# Substitutions in a minibinder directed at Sin3a

The target was the paired amphipathic helix protein Sin3a from Mucorales.

Target sequence: MDITEEHTKVIKQKDALTFLDDVRSEFPDDNNKVYQEFIAIMVDFRTKEIGTKQVLERTMQLFMGHHSLIQNFLQFLPPGHVLQKPKDLHDSTCIEITTPSGDLIIVDSTRGIVE

Starting binder sequence: PSAAEQIAAARIQIVKDKRMIRFYKELLKDLKGDVREFYRRLASGELAALGKEALDQAEFEYNMVIFARANSKIMIKDNKASIVRNRRLIAALQ

Structure prediction before any mutation:
Amino acid sequence: MDITEEHTKVIKQKDALTFLDDVRSEFPDDNNKVYQEFIAIMVDFRTKEIGTKQVLERTMQLFMGHHSLIQNFLQFLPPGHVLQKPKDLHDSTCIEITTPSGDLIIVDSTRGIVE
Amino acid sequence: PSAAEQIAAARIQIVKDKRMIRFYKELLKDLKGDVREFYRRLASGELAALGKEALDQAEFEYNMVIFARANSKIMIKDNKASIVRNRRLIAALQ
Repeated sequence: MDITEEHTKVIKQKDALTFLDDVRSEFPDDNNKVYQEFIAIMVDFRTKEIGTKQVLERTMQLFMGHHSLIQNFLQFLPPGHVLQKPKDLHDSTCIEITTPSGDLIIVDSTRGIVE
Repeated sequence: PSAAEQIAAARIQIVKDKRMIRFYKELLKDLKGDVREFYRRLASGELAALGKEALDQAEFEYNMVIFARANSKIMIKDNKASIVRNRRLIAALQ
């Protein structure tokens, strides 16, 4: 059994509220632009406009450079999503995530989403 | 901006705030249904019968519903506070 399976099964309301507060705290001077875009991603997913992969890609692009938000968001994904550490810790323009199926998702702020 | 321009903008903002509160209250009703549906599928064994991938996907979908519910509550609170601030501004400028 995957060691994280039970702990990532469903989240509590407090965990969601804490994360949303964290998003606002990480972008205090942007008039809630990042927060609103994150909500838009969630809405698009709920309305079936995008799937899980697109949620991950858009969210990673949105939070690029904000490692704590990225790490915290991964806990809400299905088990087995692993954030790869960047080769250059000062290079915040590229994010790599391994999915449970072994696929690699790469998000590069200079080239947009690479699939 | 003049006092009149500020009052006009504040009145417009209050109208927008009231519309957003109505929207999020209606959305909360829909989200409550989504929560009930997830637990029905879980309790009936439907999700387990569909396999691990389907269960994981359903749990992720549920987590996104919880985010939407949290946001709806936050937005209602924020819009109510915005109404109070704008009413005070109008009163101060009249």

All structures and changes in binding described here came from computation, and none was measured.

## The middle of binder helix 2

The Val65 to Thr variant was built from the starting design, the initial reference, and was predicted to be the stronger binder. Neither side chain made steady contact with the target, although nearby binder Asn63 gained a hydrogen bond to the backbone of target Lys9. The benefit may therefore have been indirect, through a small adjustment in how the helix sat. This variant became the reference.

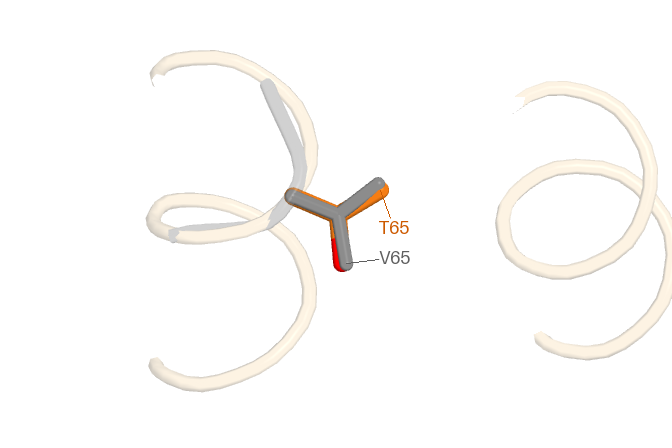
Val65 to Thr, with the old side chain in gray and the new one in orange; target residues, blue in the close-ups, are too distant to appear here. Only one of the repeated predictions is pictured each time, with dashes for its possible hydrogen bonds; the discussion ignores those that don't recur across predictions.

Against the reference, Ala70 to Val was predicted to leave binding about the same. Alanine had rested against target Ala16 and Leu17, and the larger valine also reached Gln13 and Leu20. Other contacts formed elsewhere, but binder Ile74 lost target Leu17 and Leu20, and binder Met75 lost target Tyr35. The gains and losses may have cancelled, and Ala70 was retained.

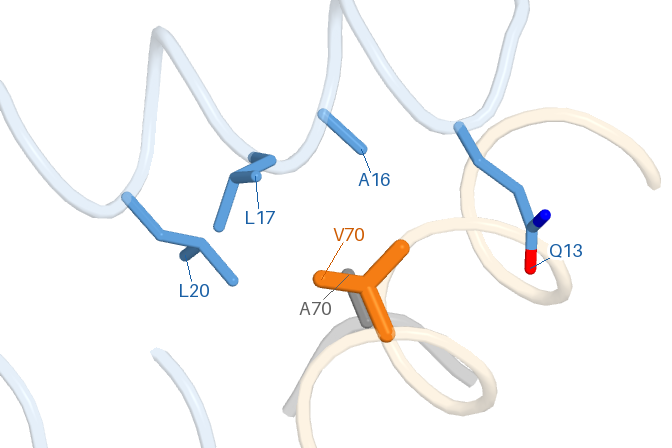
Ala70 to Val beside target Gln13, Ala16, Leu17 and Leu20.

Asn71 to Leu registered as a predicted gain in affinity. Asparagine had formed a hydrogen bond with target Tyr35 and touched Ile39. Leucine gave up that bond and settled among target Leu20, Tyr35, Phe38 and Ile39, a largely hydrophobic patch that probably suited it better than a polar amide.

On binder helix 1, Tyr24 gained contact with target Ile39, and Leu27 with target Ile39 and Val43. Binder Leu31, Phe67 and Ala70 lost their packing against target Arg46, Leu20 and Ala16, respectively. Leu71 joined Thr65 in the reference.

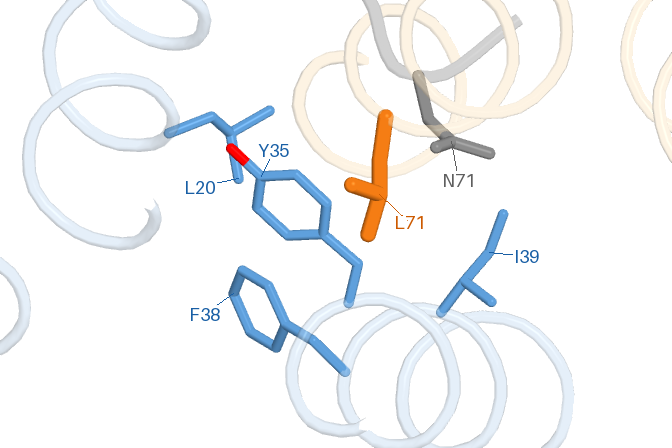
Asn71 to Leu among target Leu20, Tyr35, Phe38 and Ile39.

## Binder helix 1

Built from this reference, the Ile14 to Glu variant was computed to bind neither more nor less strongly. Position 14 had no lasting contact with the target in either form, so the added negative charge apparently had nothing there to act on. Ile14 was kept.

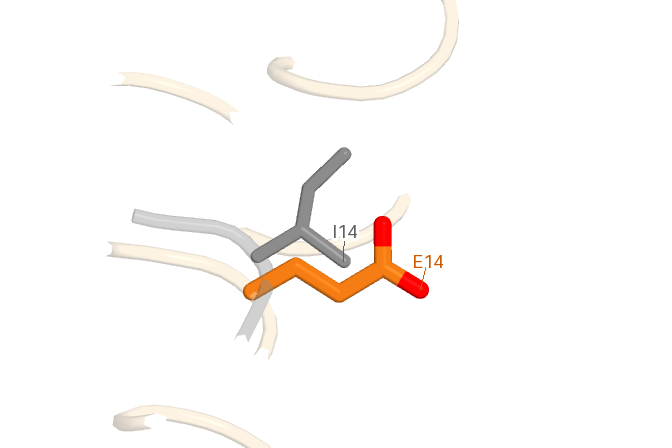
Ile14 to Glu, with no target residue near enough to be shown.

Asp30 to Leu was expected to leave the binder on a par with the reference. Both side chains lay against target Arg46. Removing the carboxylate carried no evident cost, which suggested that a negative charge at this position was dispensable. The substitution was not adopted.

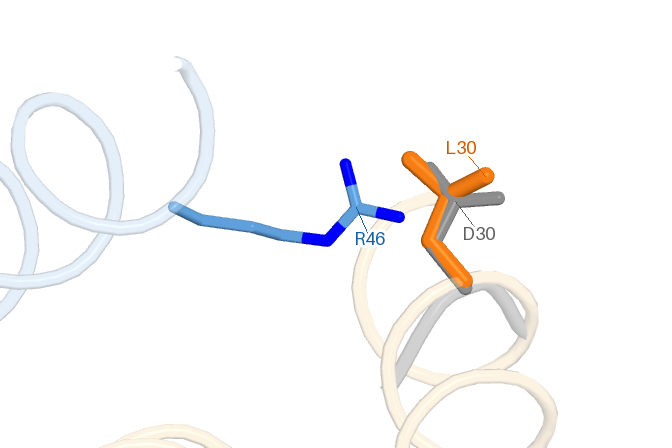
Asp30 to Leu next to target Arg46.

For Phe38 to Tyr in the binder, the prediction indicated little effect on affinity. Phenylalanine had packed against target Val10, whereas tyrosine only grazed it. The added hydroxyl found no partner on the target, and the looser contact seemed to matter little. The binder kept Phe38.

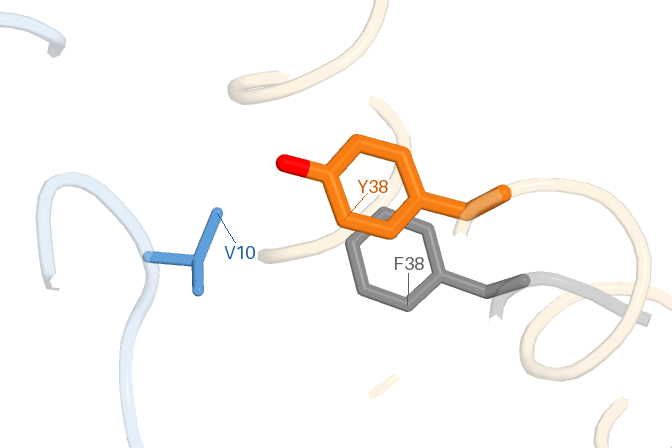
Binder Phe38 to Tyr near target Val10.

## Along the binding face of helix 2

The Gln57 to Tyr variant was modelled as neither a stronger nor a weaker binder than the reference. Glutamine had made a hydrogen bond to target Thr52, while tyrosine instead leaned on target Phe45. A polar interaction appeared to have been exchanged for an aromatic one of similar worth, and Gln57 stayed.

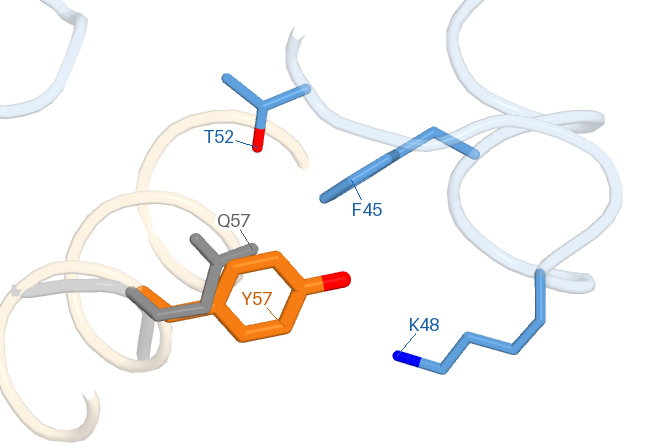
Gln57 to Tyr with target Phe45, Lys48 and Thr52.

Relative to the reference, Lys73 to Glu was predicted to leave binding essentially unchanged. Lysine had made only glancing contact with target Gln13, and glutamate formed a hydrogen bond to it. Such bonds often yield little when water competes for both partners, which may have applied here. Lys73 was retained.

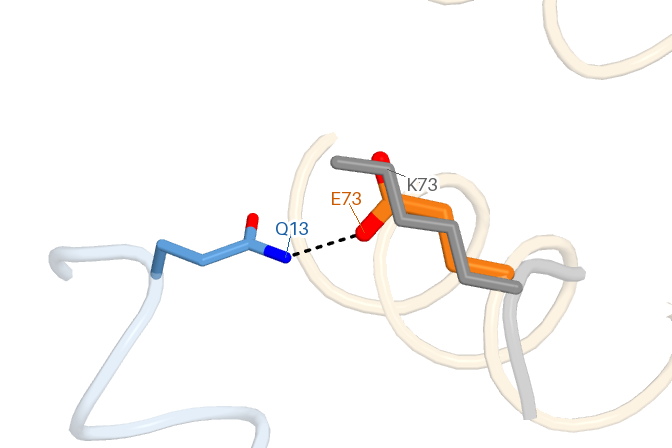
Lys73 to Glu beside target Gln13.

Leu71 to Tyr registered as a large predicted loss of affinity. Of leucine's partners on the target, Leu20, Tyr35, Phe38 and Ile39, tyrosine kept only Ile39. Binder Tyr24 also lost target Ile39, and binder Leu27 lost both Ile39 and Val43. The contacts that binder Leu31, Phe67 and Ala70 had given up when leucine was introduced all returned.

The long, rigid ring with its polar tip probably could not fit where leucine had. Taken with the result for asparagine, this suggested that the site favored a nonpolar side chain of moderate size. Leu71 remained in the reference.

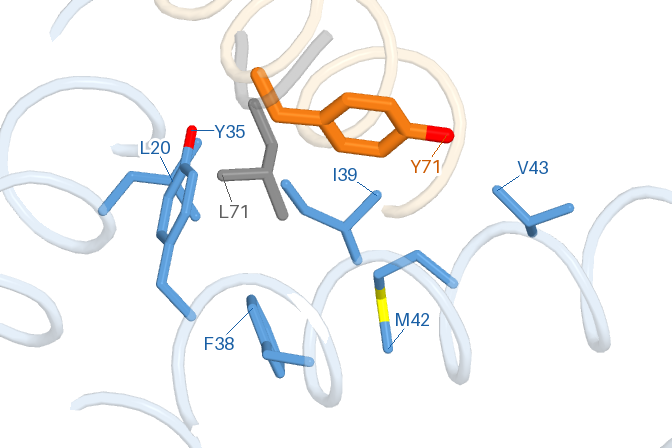
Leu71 to Tyr with target Leu20, Tyr35, Phe38, Ile39, Met42 and Val43.

## Helix 1 beside target Ile3 and Arg46

The binder's Leu42 to Phe variant was made from the reference and was predicted to bind about equally well. Both side chains touched Ile3, in a loop near the target's N terminus. The larger ring picked up no further partner, consistent with the lack of change, and Leu42 was kept.

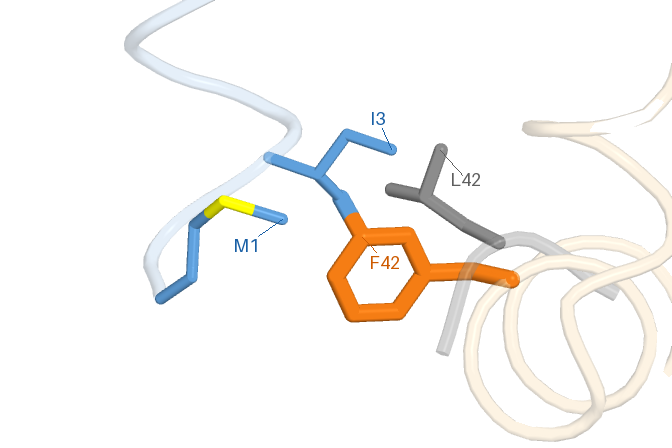
Binder Leu42 to Phe near target Met1 and Ile3.

Asp30 to Glu was computed to leave the binder no better and no poorer than the reference. Aspartate had lain against target Arg46, and the longer glutamate kept that contact while forming a salt bridge. Because aspartate, leucine and glutamate all fared alike, charge pairing from this position seemed to contribute little. Asp30 stayed.

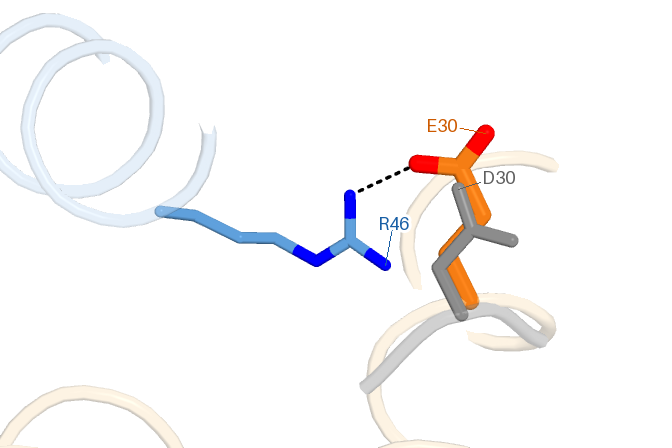
Asp30 to Glu next to target Arg46.

## The surface around target Phe38 and Phe76

For Phe67 to Val, on binder helix 2, the prediction indicated a gain in affinity. Phenylalanine had contacted target Ile11, Ala16, Phe19, Phe38, Phe73 and Phe76, of which valine retained only Phe38 and Phe76. New contacts appeared along the helix, however: binder Asp56 met target Pro78, and binder Phe60 and Met64 both met target Phe76.

One interpretation was that the bulky ring, despite its many neighbors, had kept the rest of the helix from seating closely. Val67 was carried forward with Thr65 and Leu71 as the new reference.

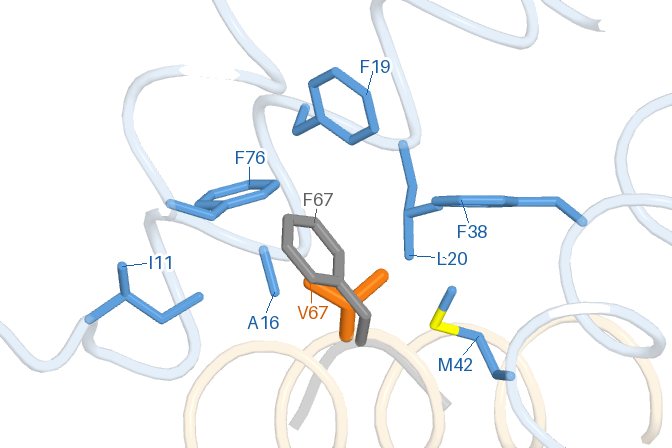
Phe67 to Val among target Ile11, Ala16, Phe19, Leu20, Phe38, Met42 and Phe76.

The Val67 to Ile variant, derived from that reference, was expected to bind with about the same strength. Isoleucine preserved the contacts with target Phe38 and Phe76 and extended to Ile11. Meanwhile, binder Phe60 lost target Phe76 and gained target Leu56. The site thus seemed to accept either branched aliphatic residue, and Val67 was retained.

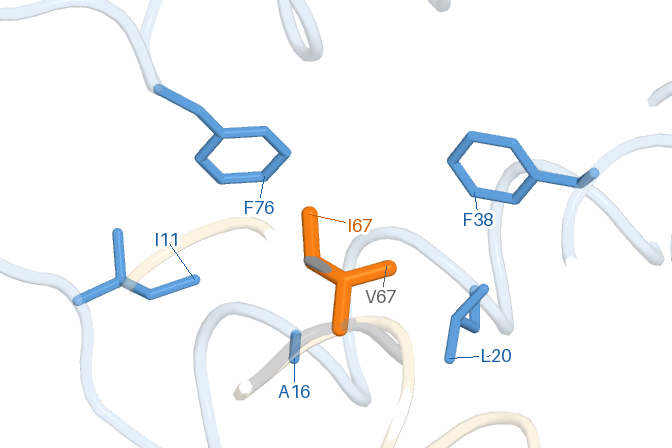
Val67 to Ile with target Ile11, Ala16, Leu20, Phe38 and Phe76.

## Positions near target Arg46 and Val10

Against the reference, Leu31 to His was predicted to make no appreciable difference to binding. Leucine, on helix 1, had only brushed target Arg46, and histidine held no steady contact with the target. There was presumably little interaction to lose. The substitution was not carried forward.

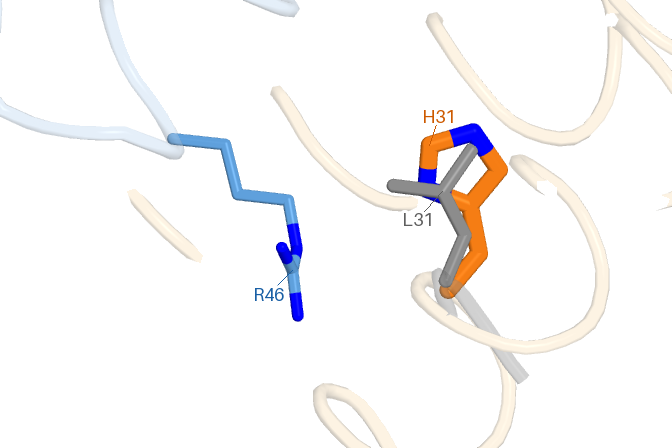
Leu31 to His near target Arg46.

Tyr62 to Ser registered as roughly neutral for predicted affinity. Like tyrosine, the much smaller serine contacted target Val10 from helix 2. Elsewhere, binder Phe60 exchanged target Phe76 for Leu56, and binder Val67 reached target Leu20. The aromatic ring appeared unnecessary, but its removal brought no advantage and Tyr62 was kept.

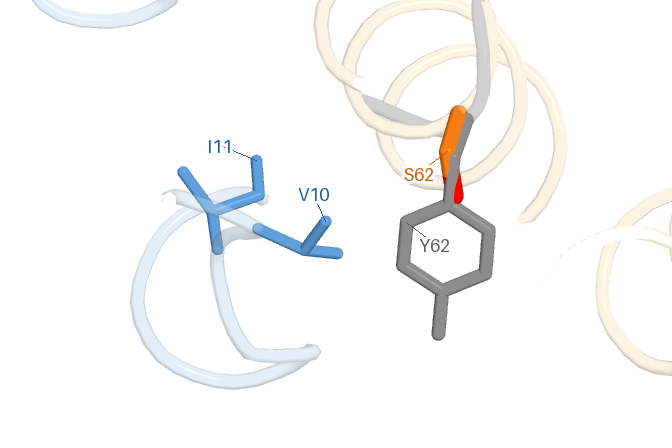
Tyr62 to Ser beside target Val10 and Ile11.

The Gly33 to Arg variant was built from the reference and was modelled as a binder of similar strength. Glycine, on helix 1, had no persistent target contact, whereas arginine placed a positive charge close to that of target Arg46. Binder Phe60 also lost its contact with target Phe76. Both changes looked unfavorable, so the contacts did not explain the absence of a penalty. Gly33 was retained.

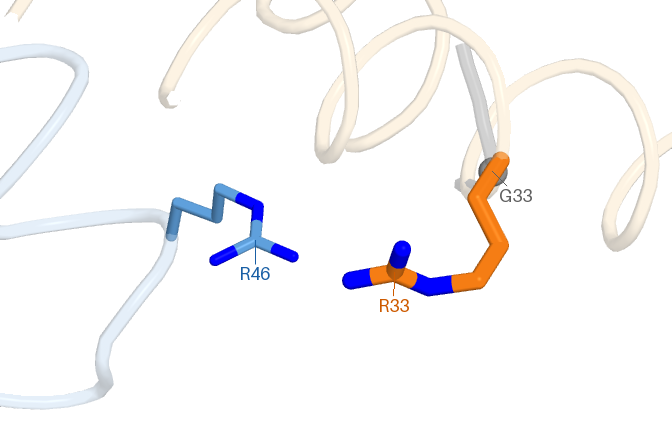
Gly33 to Arg near target Arg46.

## The interface as a whole

The best design overall combined Val65 to Thr, Asn71 to Leu and Phe67 to Val. It was predicted to bind far better than the starting design, and its interface was modelled with confidence.

Final binder sequence: PSAAEQIAAARIQIVKDKRMIRFYKELLKDLKGDVREFYRRLASGELAALGKEALDQAEFEYNMTIVARALSKIMIKDNKASIVRNRRLIAALQ

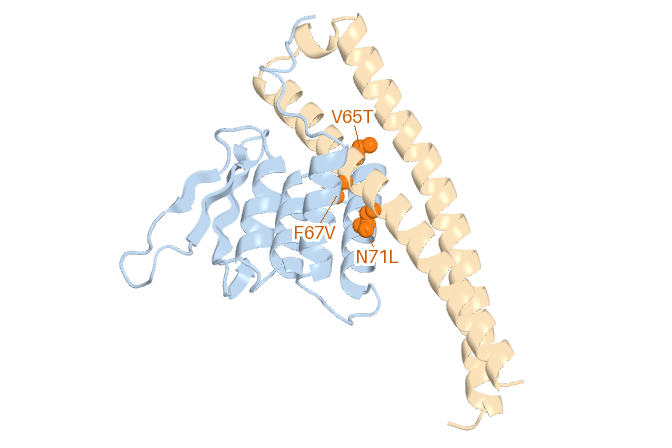
The final complex, with the target in pale blue, the binder in pale orange and the side chains that differ from the start as orange spheres.

The predictions favored a binder that laid a hydrophobic face of helix 2 against the target, with side chains sized to fit. At position 71 this meant leucine, set among target Leu20, Tyr35, Phe38 and Ile39, and accompanied by packing from binder Tyr24 and Leu27 on helix 1. At position 67 it meant valine or isoleucine against target Phe38 and Phe76. Threonine was preferred to valine at position 65, although it made no steady target contact.

Binder Phe60 and Met64 extended the hydrophobic face over target Phe45 and Phe76, while binder Ile74 and Met75 covered target Tyr35. Binder Asn63 formed hydrogen bonds to the target backbone at Ile11 and Phe76. Binder Asp30, Asp34, Glu61 and Asp78 formed salt bridges, the first two with target Arg46 and the others with target Lys48 and Arg24, respectively. Of these binder residues only Asp30 was varied, so support for the others rested on the modelled structure alone.

The predictions gave no reward for an added hydrogen bond at binder position 73, a longer acid at 30 or a larger side chain at 42 or 70. They favored nonpolar, aliphatic side chains at the two sensitive packing positions, and argued against phenylalanine at 67, asparagine at 71 and, most strongly, tyrosine at 71.